Researcher: The target is an ABM domain-containing protein from Malaciobacter.

Target sequence: MKTTVFIFATLHPKKDSFEKVSEIIKSIIDNTRKEVGCIEFNLYEDFEKKKLYLYEQWRDELSITKHFTYDYTLKAIANLKDYQEKETDVIKMKKIK

Starting binder: SRVVERRLERLRRAAERLPPEGRDLVDRIIELFEKAQRDEGERIRFLRQAAEVAEELVEIVPPSDEMFTLFVSLIARIVS

Modelled complex:
């Protein structure tokens, strides 16, 4: 059963790493948006708190799983390690209304 | 690490409710995660392979939110 899936992710840049974390995510945006199962993949910032957010929409859960089969995805996650103060929060959501 | 081991244990326990074919696929995912943990030079390759097996799993049975969260968190923790 295929049901569209929404992801809200919160990135936690270290104090001096806001731009670097943003650059890493930006480096995969074009490839991610070209994935057949990707409907939305948008990066947002909170200027005051120095936080970054991803809002994503995928056709189904299989599409998200396929996203993790690409080296550009895995390399971006690996590159984030040194620039984040804690792991990215990832919330899977379904639209209610 | 202890975090990875705890998350792998939770994934294995969550898989106990799956039919045998699904449990076999989760066992392969866990083995690939363990290989990725042990081998820095091949880490990305083993994680990609784990995701490819997870694709097979999703085709058979939709994962619970817990299994999805564990899978994503394991990739992030191991690759870090």
């Amino acid at each position: 059963m295929k049901t569209t899936v929404f992801i809200f992710a919160t990135l936690h840049p270290k104090k001096d790493s806001f731009e670097k974390v943003s650059e890493i995510i930006k480096s995969i945006i074009d490839n991610t948006r070209k994935e057949v199962g990707c409907i939305e993949f948008n990066l947002y910032e909170d200027f005051e708190k120095k936080k970054l957010y991803l809002y994503e929409q995928w056709r189904d859960e299989l599409s998200i799983t396929k996203h993790f089969t690409y080296d550009y995805t895995l390399k971006a996650i690996a590159n984030l390690k040194d620039y984040q103060e804690k792991e990215t929060d990832v919330i899977k959501m379904k639209k209610i209304k | 690490s202890r975090v990875v081991e705890r998350r792998l244990e939770r994934l294995r326990r969550a898989a106990e409710r799956l039919p045998p074919e699904g449990r076999d696929l989760v066992d392969r995912i866990i083995e690939l995660f363990e290989k990725a943990q042990r081998d820095e030079g091949e880490r990305i390759r083993f994680l990609r392979q784990a995701a490819e097996v997870a694709e097979e799993l999703v085709e058979i049975v939709p994962p619970s939110d817990e299994m999805f969260t564990l899978f994503v968190s394991l990739i992030a923790r191991i690759v870090s």

Modeller: All the structures and changes in binding here come from computation, not measurement.

Researcher: Are E55D, E59I and F71W together predicted to be deleterious to binding?

Modeller: Yes, severely. In the binder's third helix, Glu55 lies against the target's Leu62, Thr65, Lys66 and Thr69, forming a salt bridge with Lys66. The shorter aspartate makes hydrogen bonds but loses that bridge and Thr69. Ile59 finds no lasting partner, and Trp71, in the fourth helix, only grazes the target's Phe68, where Phe71 sat snugly. No single swap can be blamed, and the starting design remains the current lead.

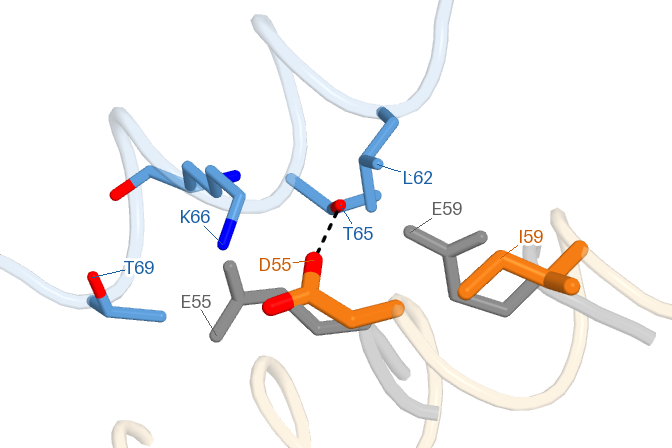
E55D and E59I beside the target's Leu62, Thr65, Lys66 and Thr69, with old side chains gray, new ones orange and target residues blue. The close-ups each come from a single predicted structure, whose polar contacts are dashed; the text counts only contacts that most of the models share.

Researcher: F68L: keep or toss, binding-wise?

Modeller: Toss; predicted binding worsens sharply. The binder's own Phe68, in the fourth helix, nestles against the target's Ile7, Ile64 and Lys92. Leucine no longer reaches Ile7, which suggests this pocket needs the ring's size as well as its hydrophobicity.

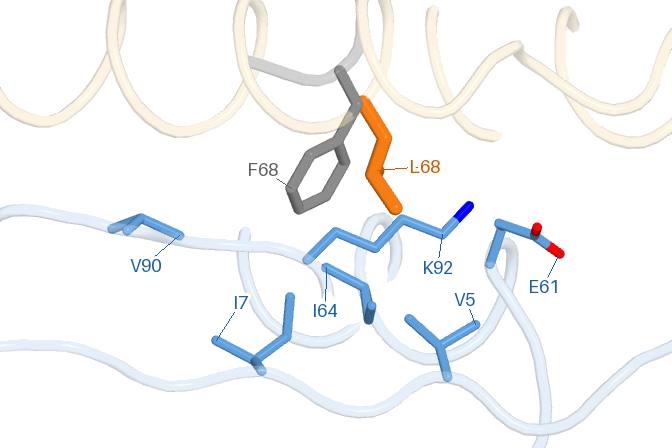
F68L with the target's Ile7, Ile64, Val90 and Lys92.

Researcher: Would S80E tighten or loosen the modelled grip on the target?

Modeller: Loosen it, a lot. Ser80, the binder's last residue, rests against the target's Lys81. Glutamate might pair with that lysine, but it makes only a backbone hydrogen bond, and the binder's Glu55 slips off the target's Thr69. These changes don't fully explain so large a drop.

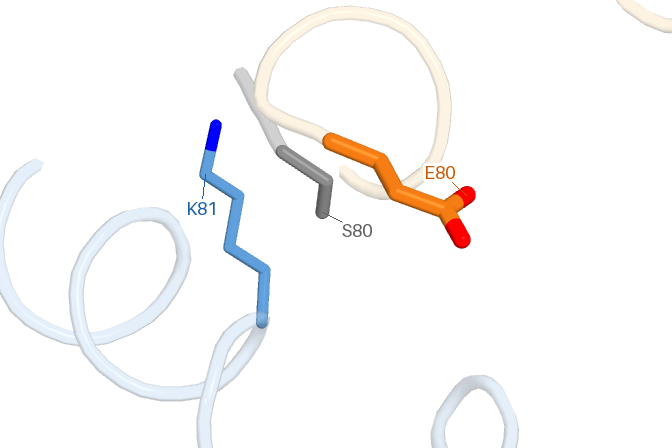
S80E with the target's Lys81.

Researcher: Are E52T, E59L and R77K expected to make the binder stickier?

Modeller: No, likely far less sticky. Leu59 gains contact with the target's Leu62, but Thr52, in the third helix, hardly reaches the target's Thr69 as Glu52 did. In the fourth helix, Lys77 loses the salt bridge Arg77 made with the target's Glu87, so positive charge alone may not suffice there.

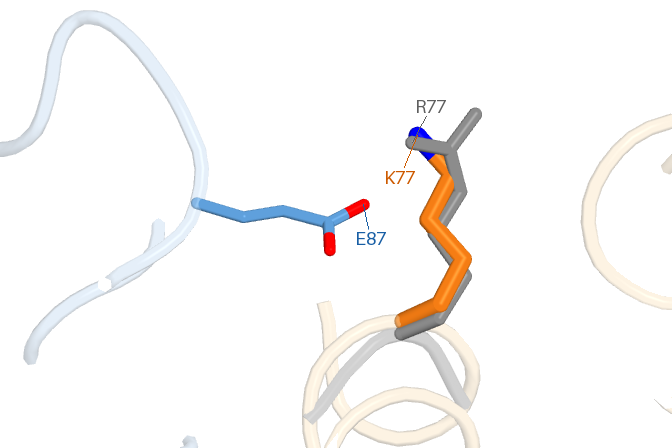
R77K with the target's Glu87.

Researcher: Where does the candidate with E52M, E59M and V79T land relative to the current lead?

Modeller: Far below it in the predictions. No reliable bound arrangement emerges, so its contacts can't be read. Val79, near the binder's tip, normally meets the target's Ile77 and Ala78. A polar threonine might suit that greasy spot poorly, but either methionine could also be responsible.

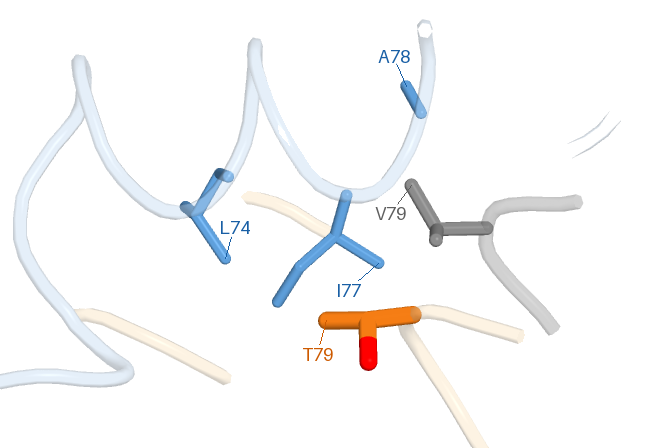
V79T with the target's Leu74, Ile77 and Ala78.

Researcher: Would F71Y disrupt binding?

Modeller: Yes, predicted binding is badly disrupted. The binder's Phe71 leans on the target's Phe68, whereas tyrosine holds no stable contact. The binder's Glu52 also leaves the target's Thr69, and the bridge from Glu55 to the target's Lys66 breaks. Perhaps the added hydroxyl doesn't fit and shifts the neighbouring helix.

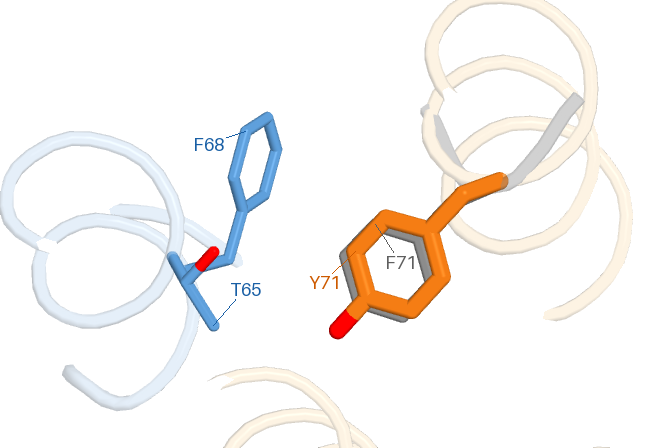
F71Y with the target's Thr65 and Phe68.

Researcher: Is R77I deleterious to binding?

Modeller: Yes, it is predicted to be deleterious. Isoleucine still touches the target's Glu87 but cannot pair with its charge as arginine does. The lost salt bridge is the likely cost.

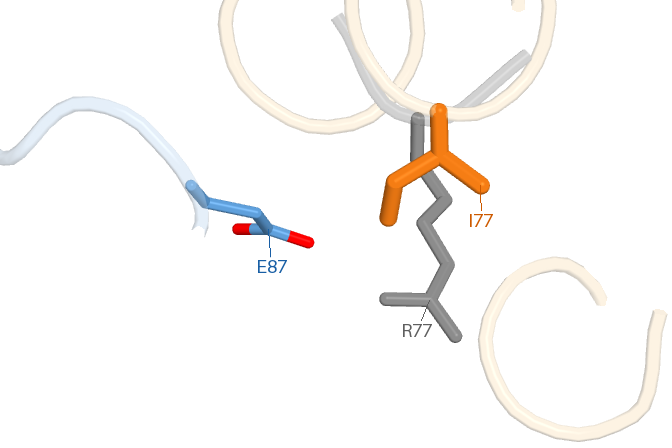
R77I with the target's Glu87.

Researcher: L47N, E55I and V58T, all in the third helix: keep or toss?

Modeller: Toss; computed binding is much worse. Asn47, like the leucine before it, only brushes the target's Leu74. Ile55 keeps the glutamate's neighbours without its salt bridge, and Thr58 puts a hydroxyl beside the target's Leu62, where valine was purely nonpolar. The binder's Phe68 also loses the target's Ile7. Their separate effects are unclear.

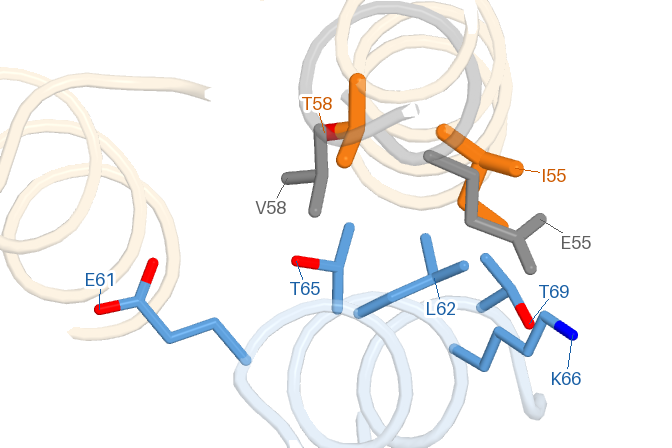
E55I and V58T with the target's Glu61, Leu62, Thr65, Lys66 and Thr69.

Researcher: Would A51M, V58N and F71Y tighten or loosen the grip?

Modeller: Loosen it, by prediction. Met51, in the third helix, meets the target's Phe68 and Thr69 as alanine did, and Asn58 adds a hydrogen bond to the target's Thr65. But Tyr71 again disengages, and the binder's Ile75 moves from the target's Phe68 to its Leu74 and Ile77. The drop is smaller than with F71Y alone, so the other swaps may partly compensate.

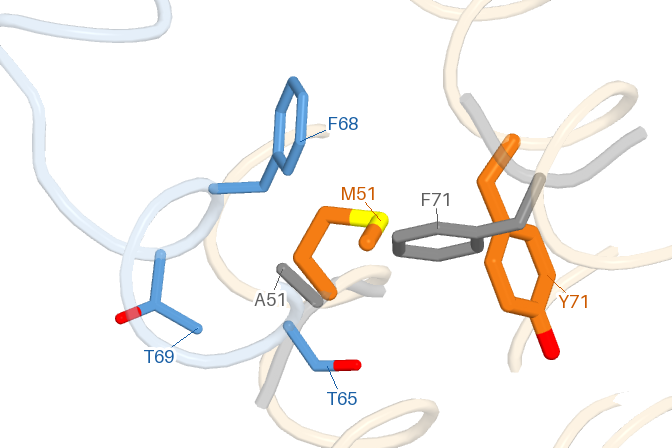
A51M and F71Y with the target's Thr65, Phe68 and Thr69.

Researcher: Are R48T, P63A and F71M likely to make the binder stickier?

Modeller: No, it is predicted to be much less sticky. In the third helix, Thr48 keeps the target's Thr69 but gives up arginine's salt bridge to the target's Asp71. In the following loop, Ala63 only skims the target's Glu61, which proline sat against. Met71 fails to hold the target's Phe68. Any of these losses could matter.

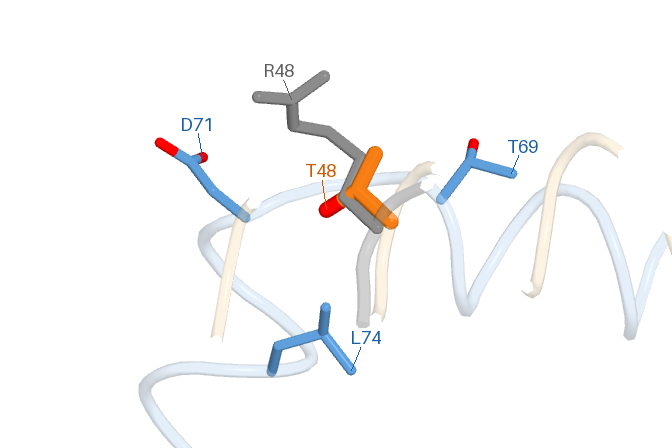
R48T with the target's Thr69, Asp71 and Leu74.

Researcher: Where does the candidate with I44M, D65E and R77Y land?

Modeller: Far below the current lead, as modelled. Met44, early in the third helix, keeps the target's Leu74 and adds its Lys75. In the fourth helix, Glu65 loses aspartate's salt bridge to the target's Lys92, and Tyr77 trades the bridge to the target's Glu87 for a hydrogen bond. That trade may contribute, given how R77I fares.

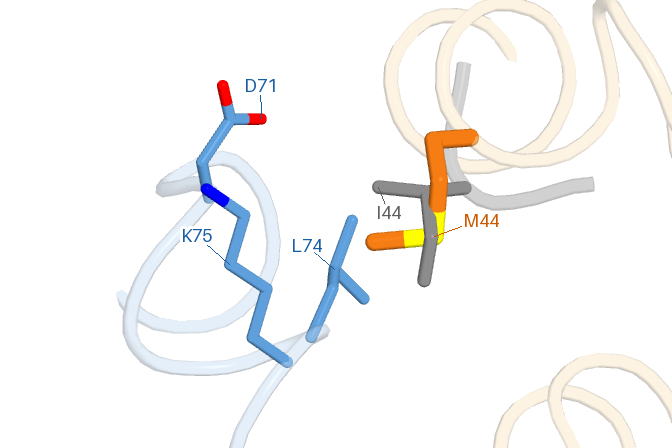
I44M with the target's Asp71, Leu74 and Lys75.

Researcher: Would E59Q disrupt binding?

Modeller: No, it enhances predicted binding, and this candidate becomes the current lead. Glu59, late in the third helix, scarcely meets the target's Leu62, while glutamine settles against it. Shedding the charge while keeping the shape plausibly suits a nonpolar neighbour. The earlier uncharged replacements here came with other swaps, so they don't test that idea.

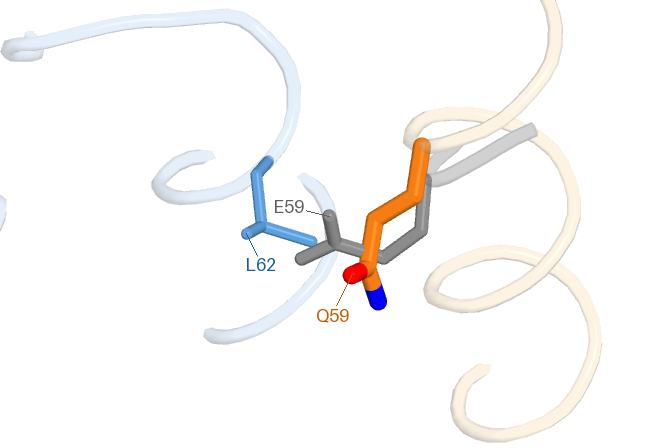
E59Q with the target's Leu62.

Researcher: Is E5R deleterious to binding?

Modeller: No, it is predicted to be about neutral, and the current lead stands. Neither residue at this spot in the binder's first helix stays in touch with the target, which is probably why reversing the charge matters little.

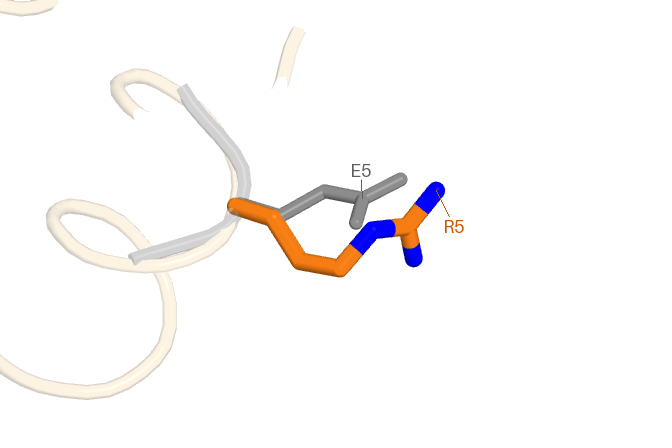
E5R, with no target residue near enough to be drawn.

Researcher: V72A: keep or toss?

Modeller: Toss; predicted binding falls steeply. Val72, in the binder's fourth helix, fits against the target's Phe68 and Val90. Alanine loses Val90 and hardly reaches Phe68, probably leaving a gap in the hydrophobic centre of the interface.

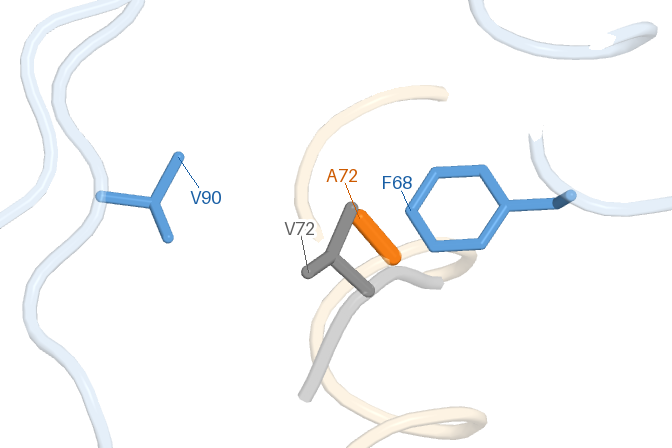
V72A with the target's Phe68 and Val90.

Researcher: Would A15G, E55M and D65E tighten or loosen the grip?

Modeller: Tighten it, in the model, so all three carry forward with E59Q as the current lead. Position 15, in the binder's first helix, stays clear of the target. Met55 lies along the target's Leu62, Thr65, Lys66 and Thr69 without glutamate's salt bridge, and Glu65 loses the bridge to the target's Lys92. A long, flexible, nonpolar side chain may suit position 55, but no candidate isolates it, and the contacts alone don't explain the gain.

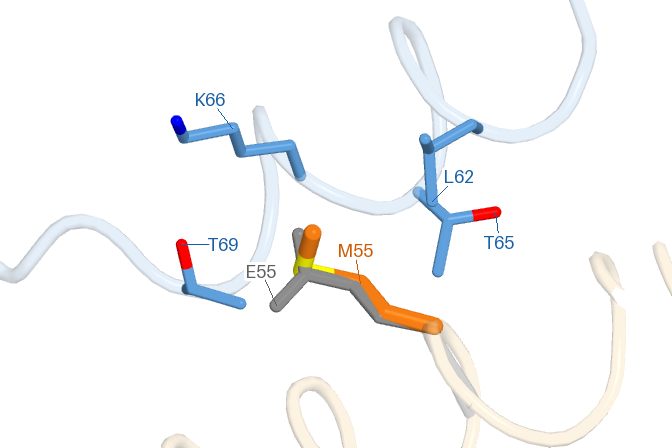
E55M with the target's Leu62, Thr65, Lys66 and Thr69.

Researcher: Are G41V, I44F and R48K likely to make the binder stickier?

Modeller: No, predicted binding is about unchanged, so they aren't adopted. Loop position 41 makes no lasting contact either way. Phe44 shifts from the target's Leu74 to its Lys75, while Lys48 picks up Leu74 and a salt bridge to the target's Asp71, which Arg48 lacks in the current lead. The binder's Glu52 and Met55 both lose the target's Thr69, so gains and losses may cancel.

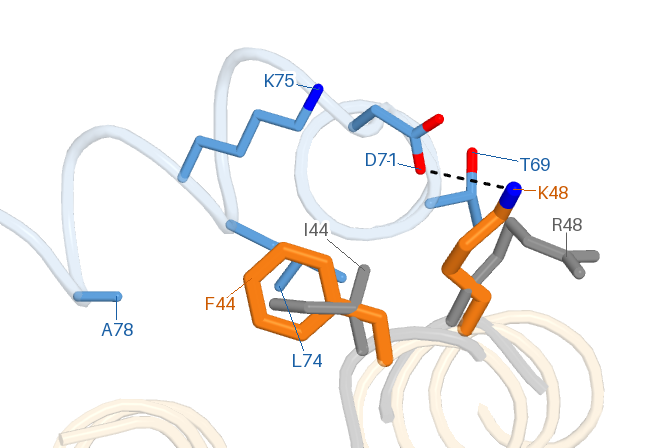
R48K and I44F with the target's Thr69, Asp71, Leu74, Lys75 and Ala78.

Researcher: Where does the A54Y candidate land relative to the current lead?

Modeller: Below it, by prediction. Ala54, in the third helix, only grazes the target's Thr65, and tyrosine makes fuller contact. That doesn't explain the decline, though the large ring may crowd the space between the helices.

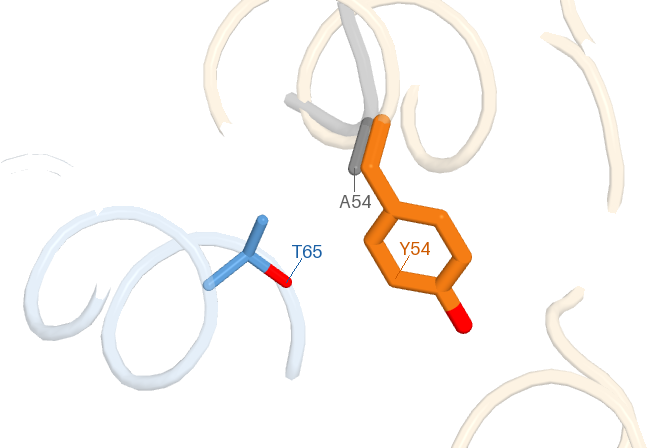
A54Y with the target's Thr65.

Researcher: Would I44F by itself disrupt binding?

Modeller: No, modelled binding looks about the same, and Ile44 stays. Phenylalanine keeps the target's Leu74 and spreads onto its Lys75 and Ala78. This edge of the interface seems to accept extra bulk without rewarding it.

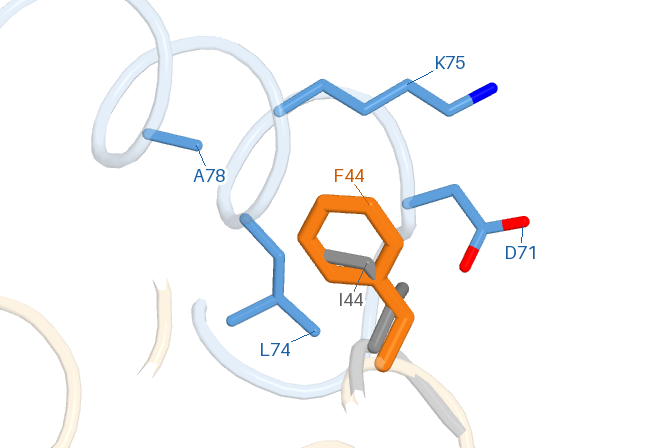
I44F with the target's Asp71, Leu74, Lys75 and Ala78.

Researcher: Is V58Q deleterious to binding?

Modeller: Yes, deleterious in the predictions, so Val58 stays. Valine rests against the target's Glu61 and Leu62. Glutamine keeps Leu62 and hydrogen-bonds to the target's Thr65, but leaves Glu61, and the binder's Gln59 comes off Leu62. The new bond apparently doesn't repay the lost packing.

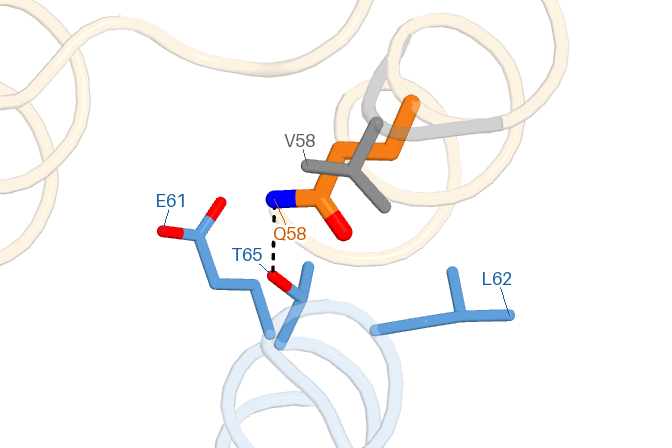
V58Q with the target's Glu61, Leu62 and Thr65.

Researcher: Which design is best overall?

Modeller: The one carrying A15G, E55M, E59Q and D65E. It is predicted to bind far better than the start, with a confidently modelled interface.

Final binder: SRVVERRLERLRRAGERLPPEGRDLVDRIIELFEKAQRDEGERIRFLRQAAEVAMELVQIVPPSEEMFTLFVSLIARIVS

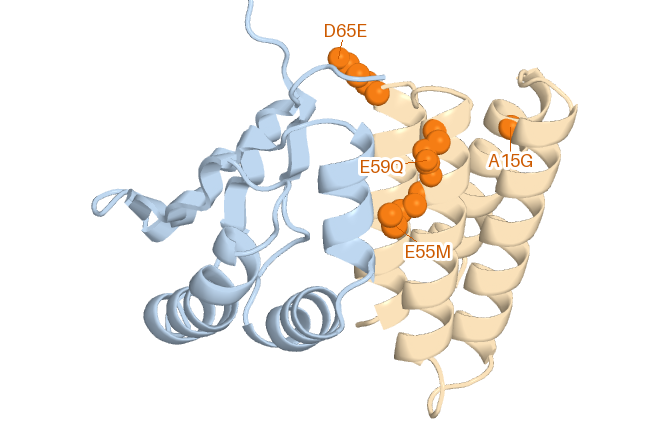
The whole final complex, with the target pale blue, the binder pale orange and the side chains that differ from the start as orange spheres.

Researcher: What does this target want from a binder?

Modeller: The predictions favor a closely fitted hydrophobic centre on the binder's fourth helix: phenylalanine at 68 to reach the target's Ile7, phenylalanine at 71 against the target's Phe68, and valine at 72 between that ring and the target's Val90. They also favor arginine at 77, paired with the target's Glu87, and serine over glutamate at 80.

On the third helix, they favor uncharged residues around the target's Leu62: glutamine at 59, compact nonpolar valine at 58 and, less certainly, methionine at 55. The binder's salt bridges from 48, 55 and 65 appear dispensable, since the best design lacks them, and positions 5 and 44 tolerate the swaps tried singly.

The predictions argue against shrinking the binder's 68 or 72, replacing its Phe71 even with tyrosine, putting a large ring at 54 or making 58 polar. An added contact or hydrogen bond is no guarantee of better predicted binding.